User: The target is a DUF3558 domain-containing protein from Amycolatopsis, possibly just one domain of it. The binder is a nanobody, and both chains are numbered sequentially.

Target: MDPCALLGPGDRSSAGLNVLGVPKEINGARACDWTVPATFGVTITVDERHGLRDLEIERKTATKTKVGDRDALKVSDKKAADGTCAVLLGMGEKASVQIDVSNTNFTDTPLACERAVTVAGLAEPKLP

Starting nanobody: QVQLVETGGGLVQAGGSLRLSCATSGFISAIVEWGWYRQAPGKERELVASISQTHIRYYADSVKGRFTISRDNAKNTISLEMNSLKPDDTAVYYCNISLWGAGDSDNWGQGTQVTVSS

Backbone model:
């Protein structure tokens, strides 16, 4: 699955990502980067070999949530308050999607989480 | 440019412990993911453990419960605490990073040898 295809042109506009995605690999998984200069960046990683159960997440950093009907986890380090937030989506038992958002000023973690949830909502309908 | 220096390897008997460290030479404020890999002779390099900016961790099944990855952002280091070592853990261990906004990077250090005798 191509992570860059998870956000179409309309999705990018809705998420404030009026930039083209740049494909990359993270730990052998396909990923896509969108960077809005001086504002924020988004990485979507599609891992077809590791499900949510294969990940270890500190309980105090995670909030269970839903994206559409899909179970999801929102992850942030509230003590660091460093303007980063992740949303994890399951794709069955053995695959997952990780959406990482970072604000370029490394502040406003609530905004990073809002951005991560927005991107997840736009990407989720394209997942099996 | 980021250079990676792995340290802490050595010879240890089965059941023993080692702690590997990886330091970066240069400032990077935008590391998305750090990982530890290993490569035994004649085998492909495999991911052992990884850690994200928000401390989401992954462990290969073969090391789960025995190895712990951690990161210290103030020192720009990651570490791998290895306990209950087995001969099958014998390999050269490498760290690697994925940088925000950069394309693919094949930026590997020389690694550190871990040898576990039975």
């Amino acid at each position: 699955m191509d992570p860059c295809a998870l956000l179409g042109p309309g999705d990018r506009s809705s998420a404030g990502l009026n930039v083209l995605g740049v494909p990359k690999e993270i730990n052998g998984a396909r990923a896509c980067d969108w960077t809005v200069p001086a504002t924020f960046g988004v990485t979507i990683t599609v891992d077809e070999r590791h499900g949510l159960r294969d990940l270890e997440i500190e309980r105090k950093t995670a909030t269970k949530t839903k994206v559409g009907d899909r179970d999801a986890l929102k992850v942030s380090d509230k003590k660091a308050a460093d303007g980063t937030c992740a949303v994890l989506l399951g794709m069955g038992e053995k695959a997952s999607v990780q959406i990482d958002v970072s604000n370029t000023n490394f502040t406003d973690t609530p905004l990073a989480c809002e951005r991560a949830v927005t991107v997840a909502g736009l990407a989720e309908p394209k997942l099996p | 440019q980021v250079q990676l220096v792995e340290t802490g390897g050595g010879l240890v008997q089965a059941g023993g412990s080692l702690r590997l460290s990886c330091a970066t030479s240069g400032f990077i404020s935008a590391i998305v993911e750090w990982g530890w890999y290993r490569q035994a002779p004649g085998k492909e390099r495999e991911l052992v453990a990884s850690i994200s900016q928000t401390h989401i961790r992954y462990y290969a099944d073969s090391v789960k419960g025995r190895f712990t990855i951690s990161r210290d952002n103030a020192k720009n280091t990651i570490s791998l605490e290895m306990n209950s070592l087995k001969p099958d853990d014998t390999a050269v261990y490498y760290c690697n990073i994925s940088l925000w906004g950069a394309g693919d990077s094949d930026n590997w250090g020389q690694g550190t040898q871990v040898t576990v005798s039975s």

Where do they meet?

Reply: Mostly on the target's strands and adjoining loops. The binder's CDR2 lies around target residues 54–58, while CDR3 reaches target K24, D33 and S102. All structures and binding effects here are computed, not observed. Each mutant is compared with the reference, the best design so far.

User: Binder I56 nestles among target L55, I57, V75 and L88, while binder D104 touches target K24 and hydrogen-bonds to the E25 backbone. Are I56Y and D104H together likely to reinforce the interaction?

Reply: No, they likely undermine it severely. The mutant has no reliable modelled pose. Tyrosine may be too bulky for that hydrophobic cluster, but the two substitutions cannot be separated.

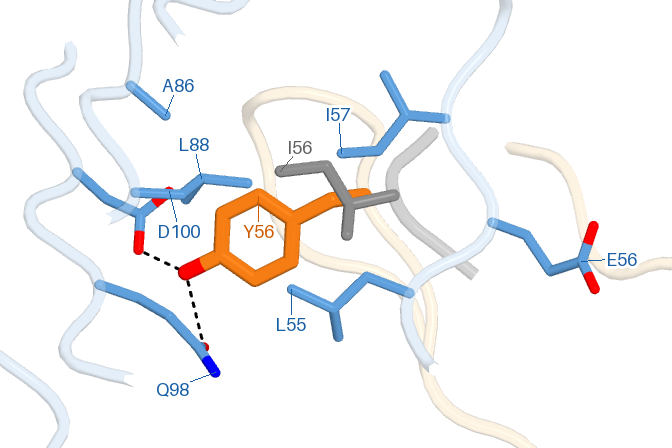
Binder I56Y near target L55, I57 and L88, with the old side chain gray, the new one orange and target residues blue. In every panel, a dashed line is a polar contact in that particular model; the text goes by what most predictions agree on, which may be fewer bonds.

User: Binder T54 rests against target T84 and C85, and binder Y59 against target E56. How do T54S and Y59Q together change affinity?

Reply: They probably lower it sharply, and the binder's placement becomes uncertain. Losing threonine's methyl group or tyrosine's ring could each remove useful packing.

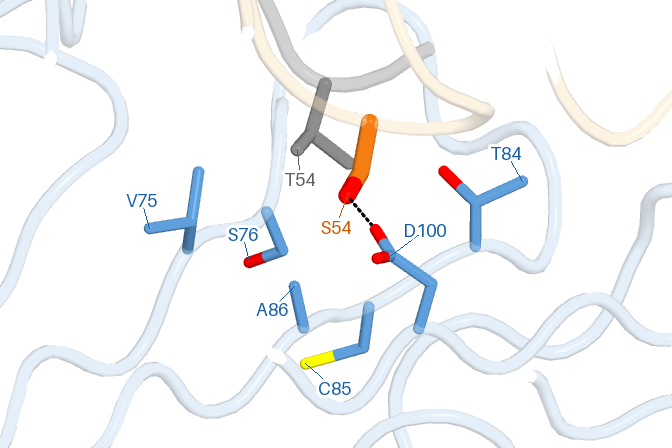
Binder T54S near target V75, T84 and C85.

User: How does I56T alone, in that hydrophobic cluster, look for binding?

Reply: Very poor: predicted binding deteriorates greatly, again without a trustworthy pose. Threonine is branched like isoleucine but smaller and polar. The cluster seems to need a closely fitting nonpolar side chain, which neither threonine nor tyrosine supplies.

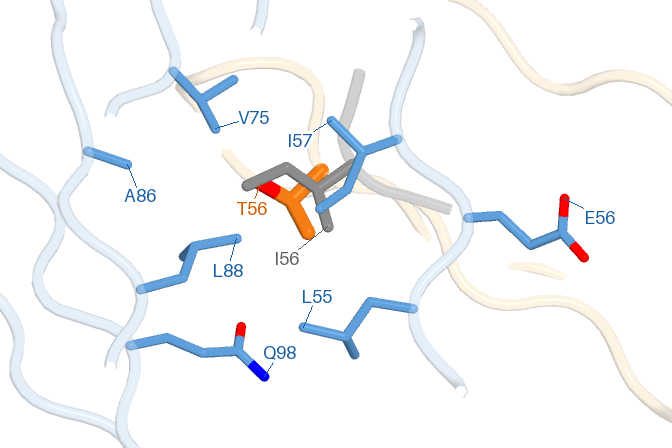
Binder I56T near target L55, I57, V75 and L88.

User: Binder E33 touches target I26 and hydrogen-bonds to N27. Does E33S make a weaker binder?

Reply: No, a stronger one by prediction, and it becomes the reference. Serine keeps the N27 bond without touching I26. Binder T54 gains contact with target V75 and binder W100 with target V101, while binder S29 leaves target F106. A small neutral group may keep the bond without the cost of burying a charge.

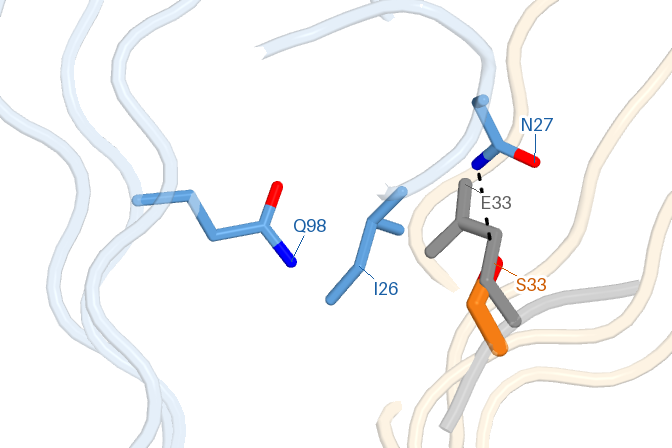
Binder E33S near target I26 and N27.

User: Binder Y58 leans on target H50 and hydrogen-bonds to it. How does Y58H stack up against the reference?

Reply: Behind it in predicted binding. Histidine retains both interactions and adds contact with target L55, so the contacts don't explain the decline.

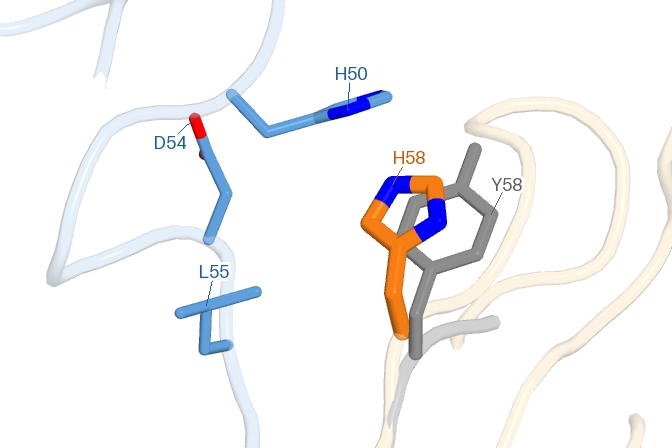
Binder Y58H near target H50, D54 and L55.

User: Binder A30 touches target F106, and binder D104 touches target K24. Are A30R and D104S together likely to reinforce the interaction?

Reply: Yes, likely so, and both carry forward. Binder R30 still meets target F106, binder S104 has no lasting contact, and binder Q53 gains a hydrogen bond to target D82. The added positive charge and removed negative charge may suit the site's several acidic residues, though neither substitution earns individual credit.

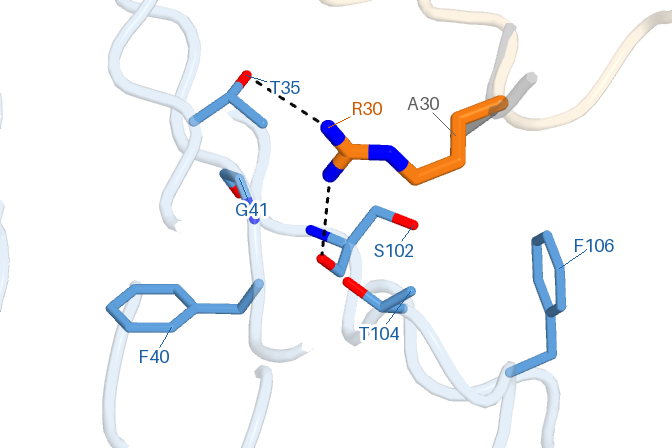
Binder A30R near target S102, T104 and F106.

User: Binder W100 lies against target G41, D100 and S102. How does W100F change affinity?

Reply: It probably raises it, making this mutant the reference. Phenylalanine keeps those contacts and adds target V42 and V101. Binder R30 gains a hydrogen bond to the target D82 backbone, and binder V32 meets target D100. The smaller ring may settle more closely onto these strands.

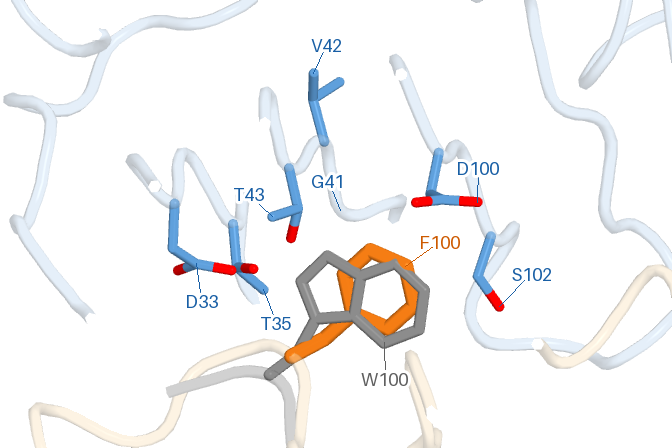
Binder W100F near target G41, V42, D100 and S102.

User: Binder S98 sits against target I26. How does S98D look for binding?

Reply: Poor; predicted binding deteriorates. Aspartate makes no persistent contact, and the pose shifts. Binder S33 loses its bond to target N27, while binder R30 trades target D82 for D33, T35 and G41. A carboxylate is probably unwelcome beside hydrophobic target I26.

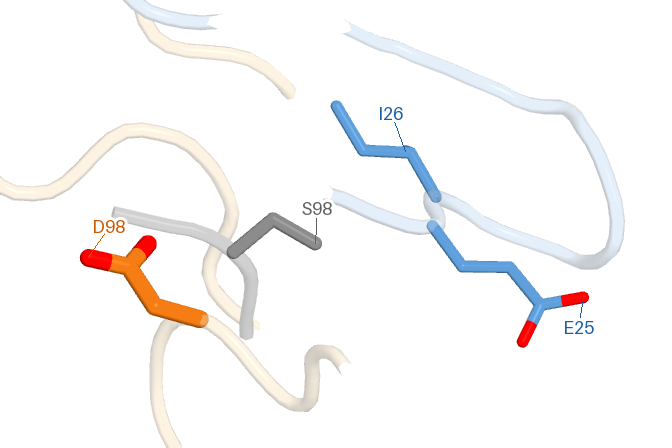
Binder S98D near target E25 and I26.

User: The backbone of binder G101 hydrogen-bonds to target D33 and T35. Does G101T make a weaker binder?

Reply: Yes, it is expected to be weaker. Threonine loses both bonds and only grazes target K24. Binder R30 gains a salt bridge to target D33 but loses its bond to D82, and binder H55 loses its bond to target D77. Glycine's lack of a side chain probably lets the backbone approach closely.

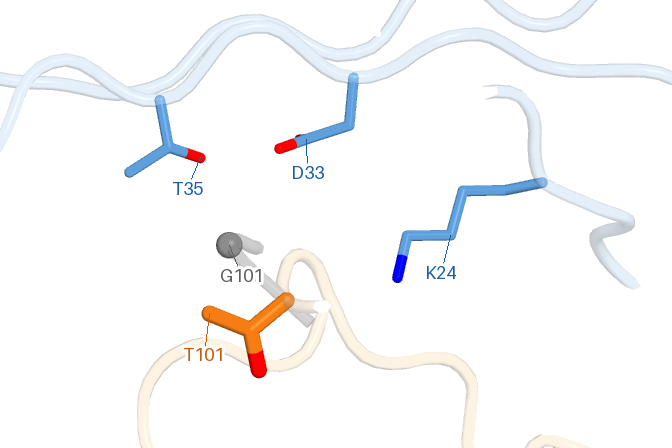
Binder G101T near target K24, D33 and T35.

User: Binder A102 has no consistent target contact in the reference. How does A102V stack up?

Reply: Roughly level in the predictions, so alanine stays. Valine's backbone hydrogen-bonds to target K24, and binder S104 bonds to the target E25 backbone. These bonds may add little because they replace bonds to water.

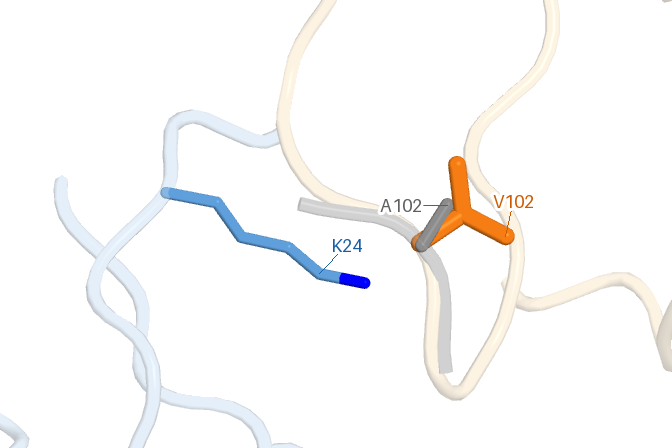
Binder A102V near target K24.

User: Binder R30 hydrogen-bonds to target S102 and the D82 backbone, and touches F106. Binder W34 only brushes target N27. Are R30Q and W34D together likely to reinforce the interaction?

Reply: No, they likely leave it about as is, and neither is kept. Glutamine loses target D82 but bonds to both the side chain and backbone of S102, and touches T104 and F106. Binder D34 remains marginal to the interface, while binder H55 lets go of target D77. Gains and losses may cancel, and arginine seems replaceable in this pairing.

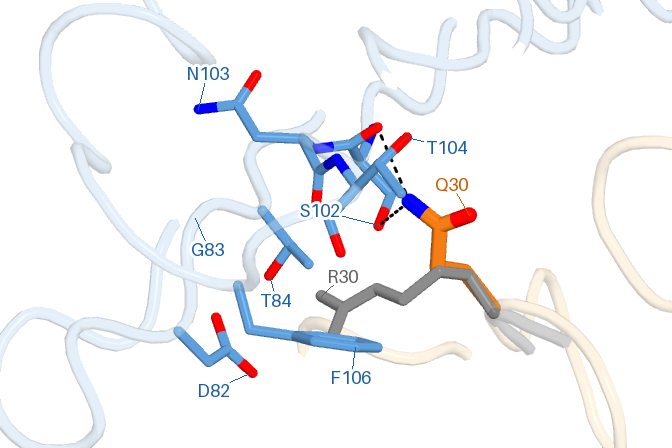
Binder R30Q near target D82, S102, T104 and F106.

User: Binder Q53 hydrogen-bonds to target D82 and rests on T84. How does Q53S change affinity?

Reply: It probably leaves it about unchanged. The shorter serine scarcely reaches either residue, which suggests those contacts contribute little. Glutamine stays.

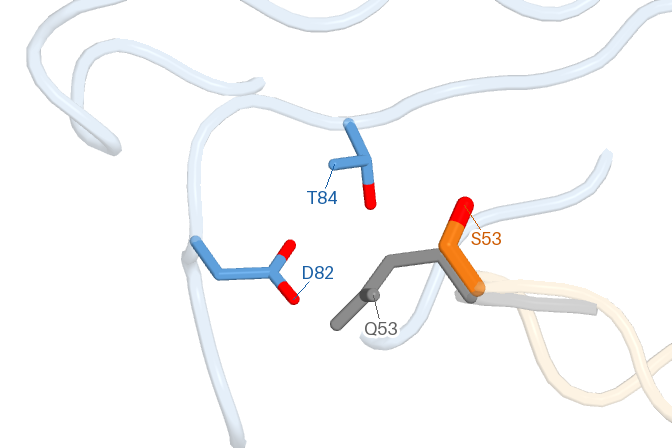
Binder Q53S near target D82 and T84.

User: Binder Y59 lies along target E56. How does Y59R look for binding?

Reply: Poor; modelled binding declines. Arginine forms a salt bridge with target E56, but among other rearrangements, binder V32 loses target D100 and binder T54 loses target S76. An exposed ion pair may not replace the ring's packing. That would fit the earlier mutant containing Y59Q, though it also carries T54S.

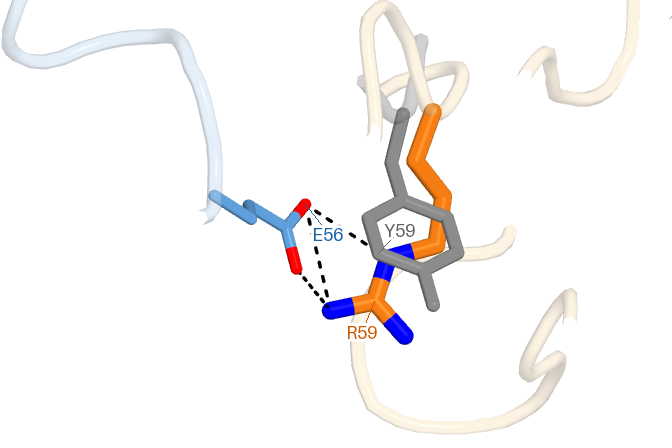
Binder Y59R near target E56.

User: Does W34Y alone, where the binder just skims target N27, make a weaker binder?

Reply: No, predicted binding is essentially unchanged, and tryptophan stays. Tyrosine is equally peripheral, although binder Y37 loses its hydrogen bond to target N27. Like the mutant containing W34D, this suggests position 34 does little at the interface.

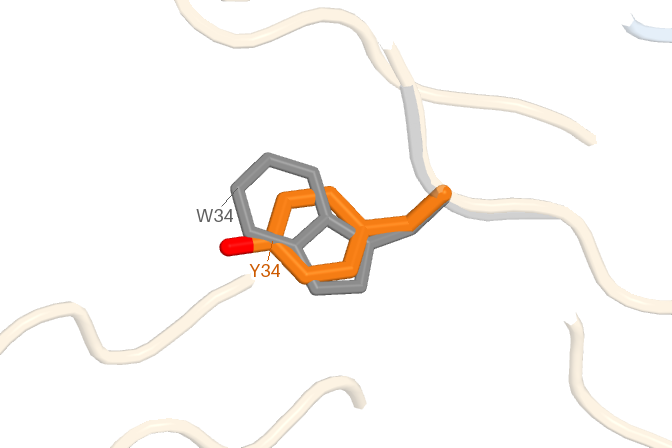
Binder W34Y, with no target residue close enough to be drawn.

User: Binder S50 makes only glancing contact with target N27. How does S50T stack up?

Reply: Roughly level by prediction, so it is not adopted. Threonine sits more firmly against target N27, but one methyl group beside a polar residue presumably offers little.

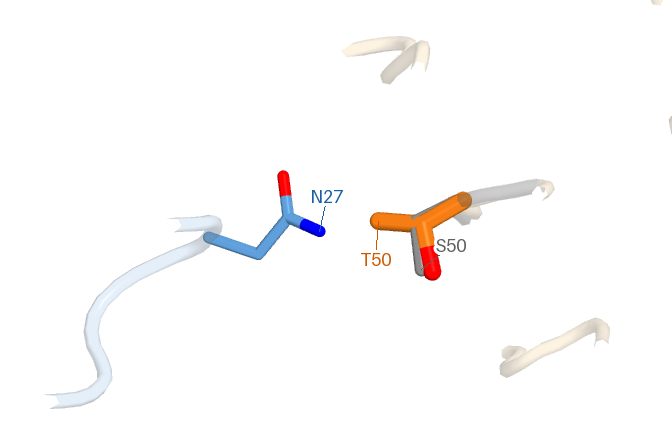
Binder S50T near target N27.

User: Binder L99 hydrogen-bonds to target K24 through its backbone. Is L99I likely to reinforce the interaction?

Reply: No, it is likely left about as is, and leucine stays. Isoleucine keeps the bond, and binder S104 gains one to the target E25 backbone. A backbone contact plausibly works with either side chain.

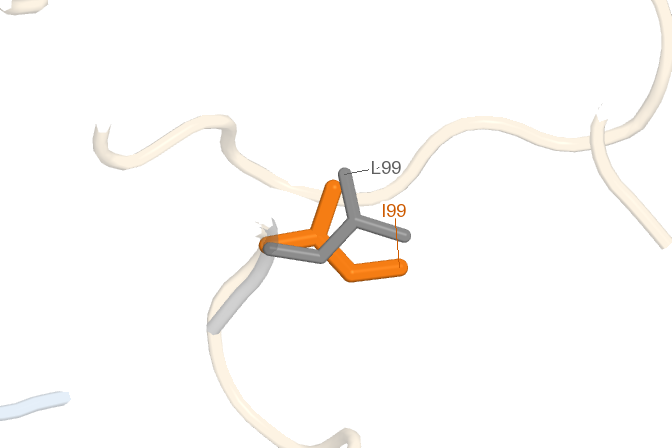
Binder L99I, with no target residue near enough to be shown.

User: Which design is best overall?

Reply: The one carrying A30R, E33S, W100F and D104S. Its predicted binding is far better than the starting nanobody's, and its interface is modelled with confidence.

Final nanobody: QVQLVETGGGLVQAGGSLRLSCATSGFISRIVSWGWYRQAPGKERELVASISQTHIRYYADSVKGRFTISRDNAKNTISLEMNSLKPDDTAVYYCNISLFGAGSSDNWGQGTQVTVSS

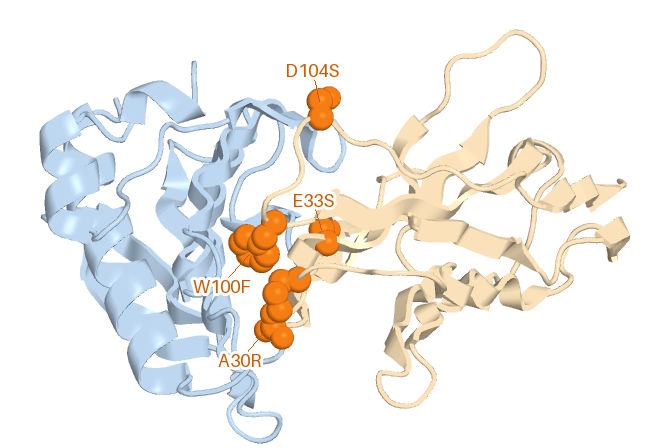
The final complex, with the target pale blue, the binder pale orange and side chains that differ from the start as orange spheres.

User: What does this target want from a binder?

Reply: The predictions favor a CDR2 anchored by binder I56 among target L55, I57, V75 and L88. Around it, they prefer tyrosines at binder 58 and 59, against target H50 and E56. Binder R57, which pairs with the target E56 backbone and forms a salt bridge to E58, is untested, and binder T54 is changed only in a pair.

In CDR3, they favor phenylalanine over tryptophan at binder 100, glycine at 101 for backbone bonds to target D33 and T35, and serine at 98 beside target I26. In CDR1, serine at binder 33 suits target N27. Binder R30 and S104 help as a pair, while binder positions 34, 50, 53, 99 and 102 tolerate the substitutions tried.

The predictions argue against a polar residue at binder 56, acidic ones at 33 or 98, a branched side chain at 101, and trading the tyrosine at 59 for a salt bridge.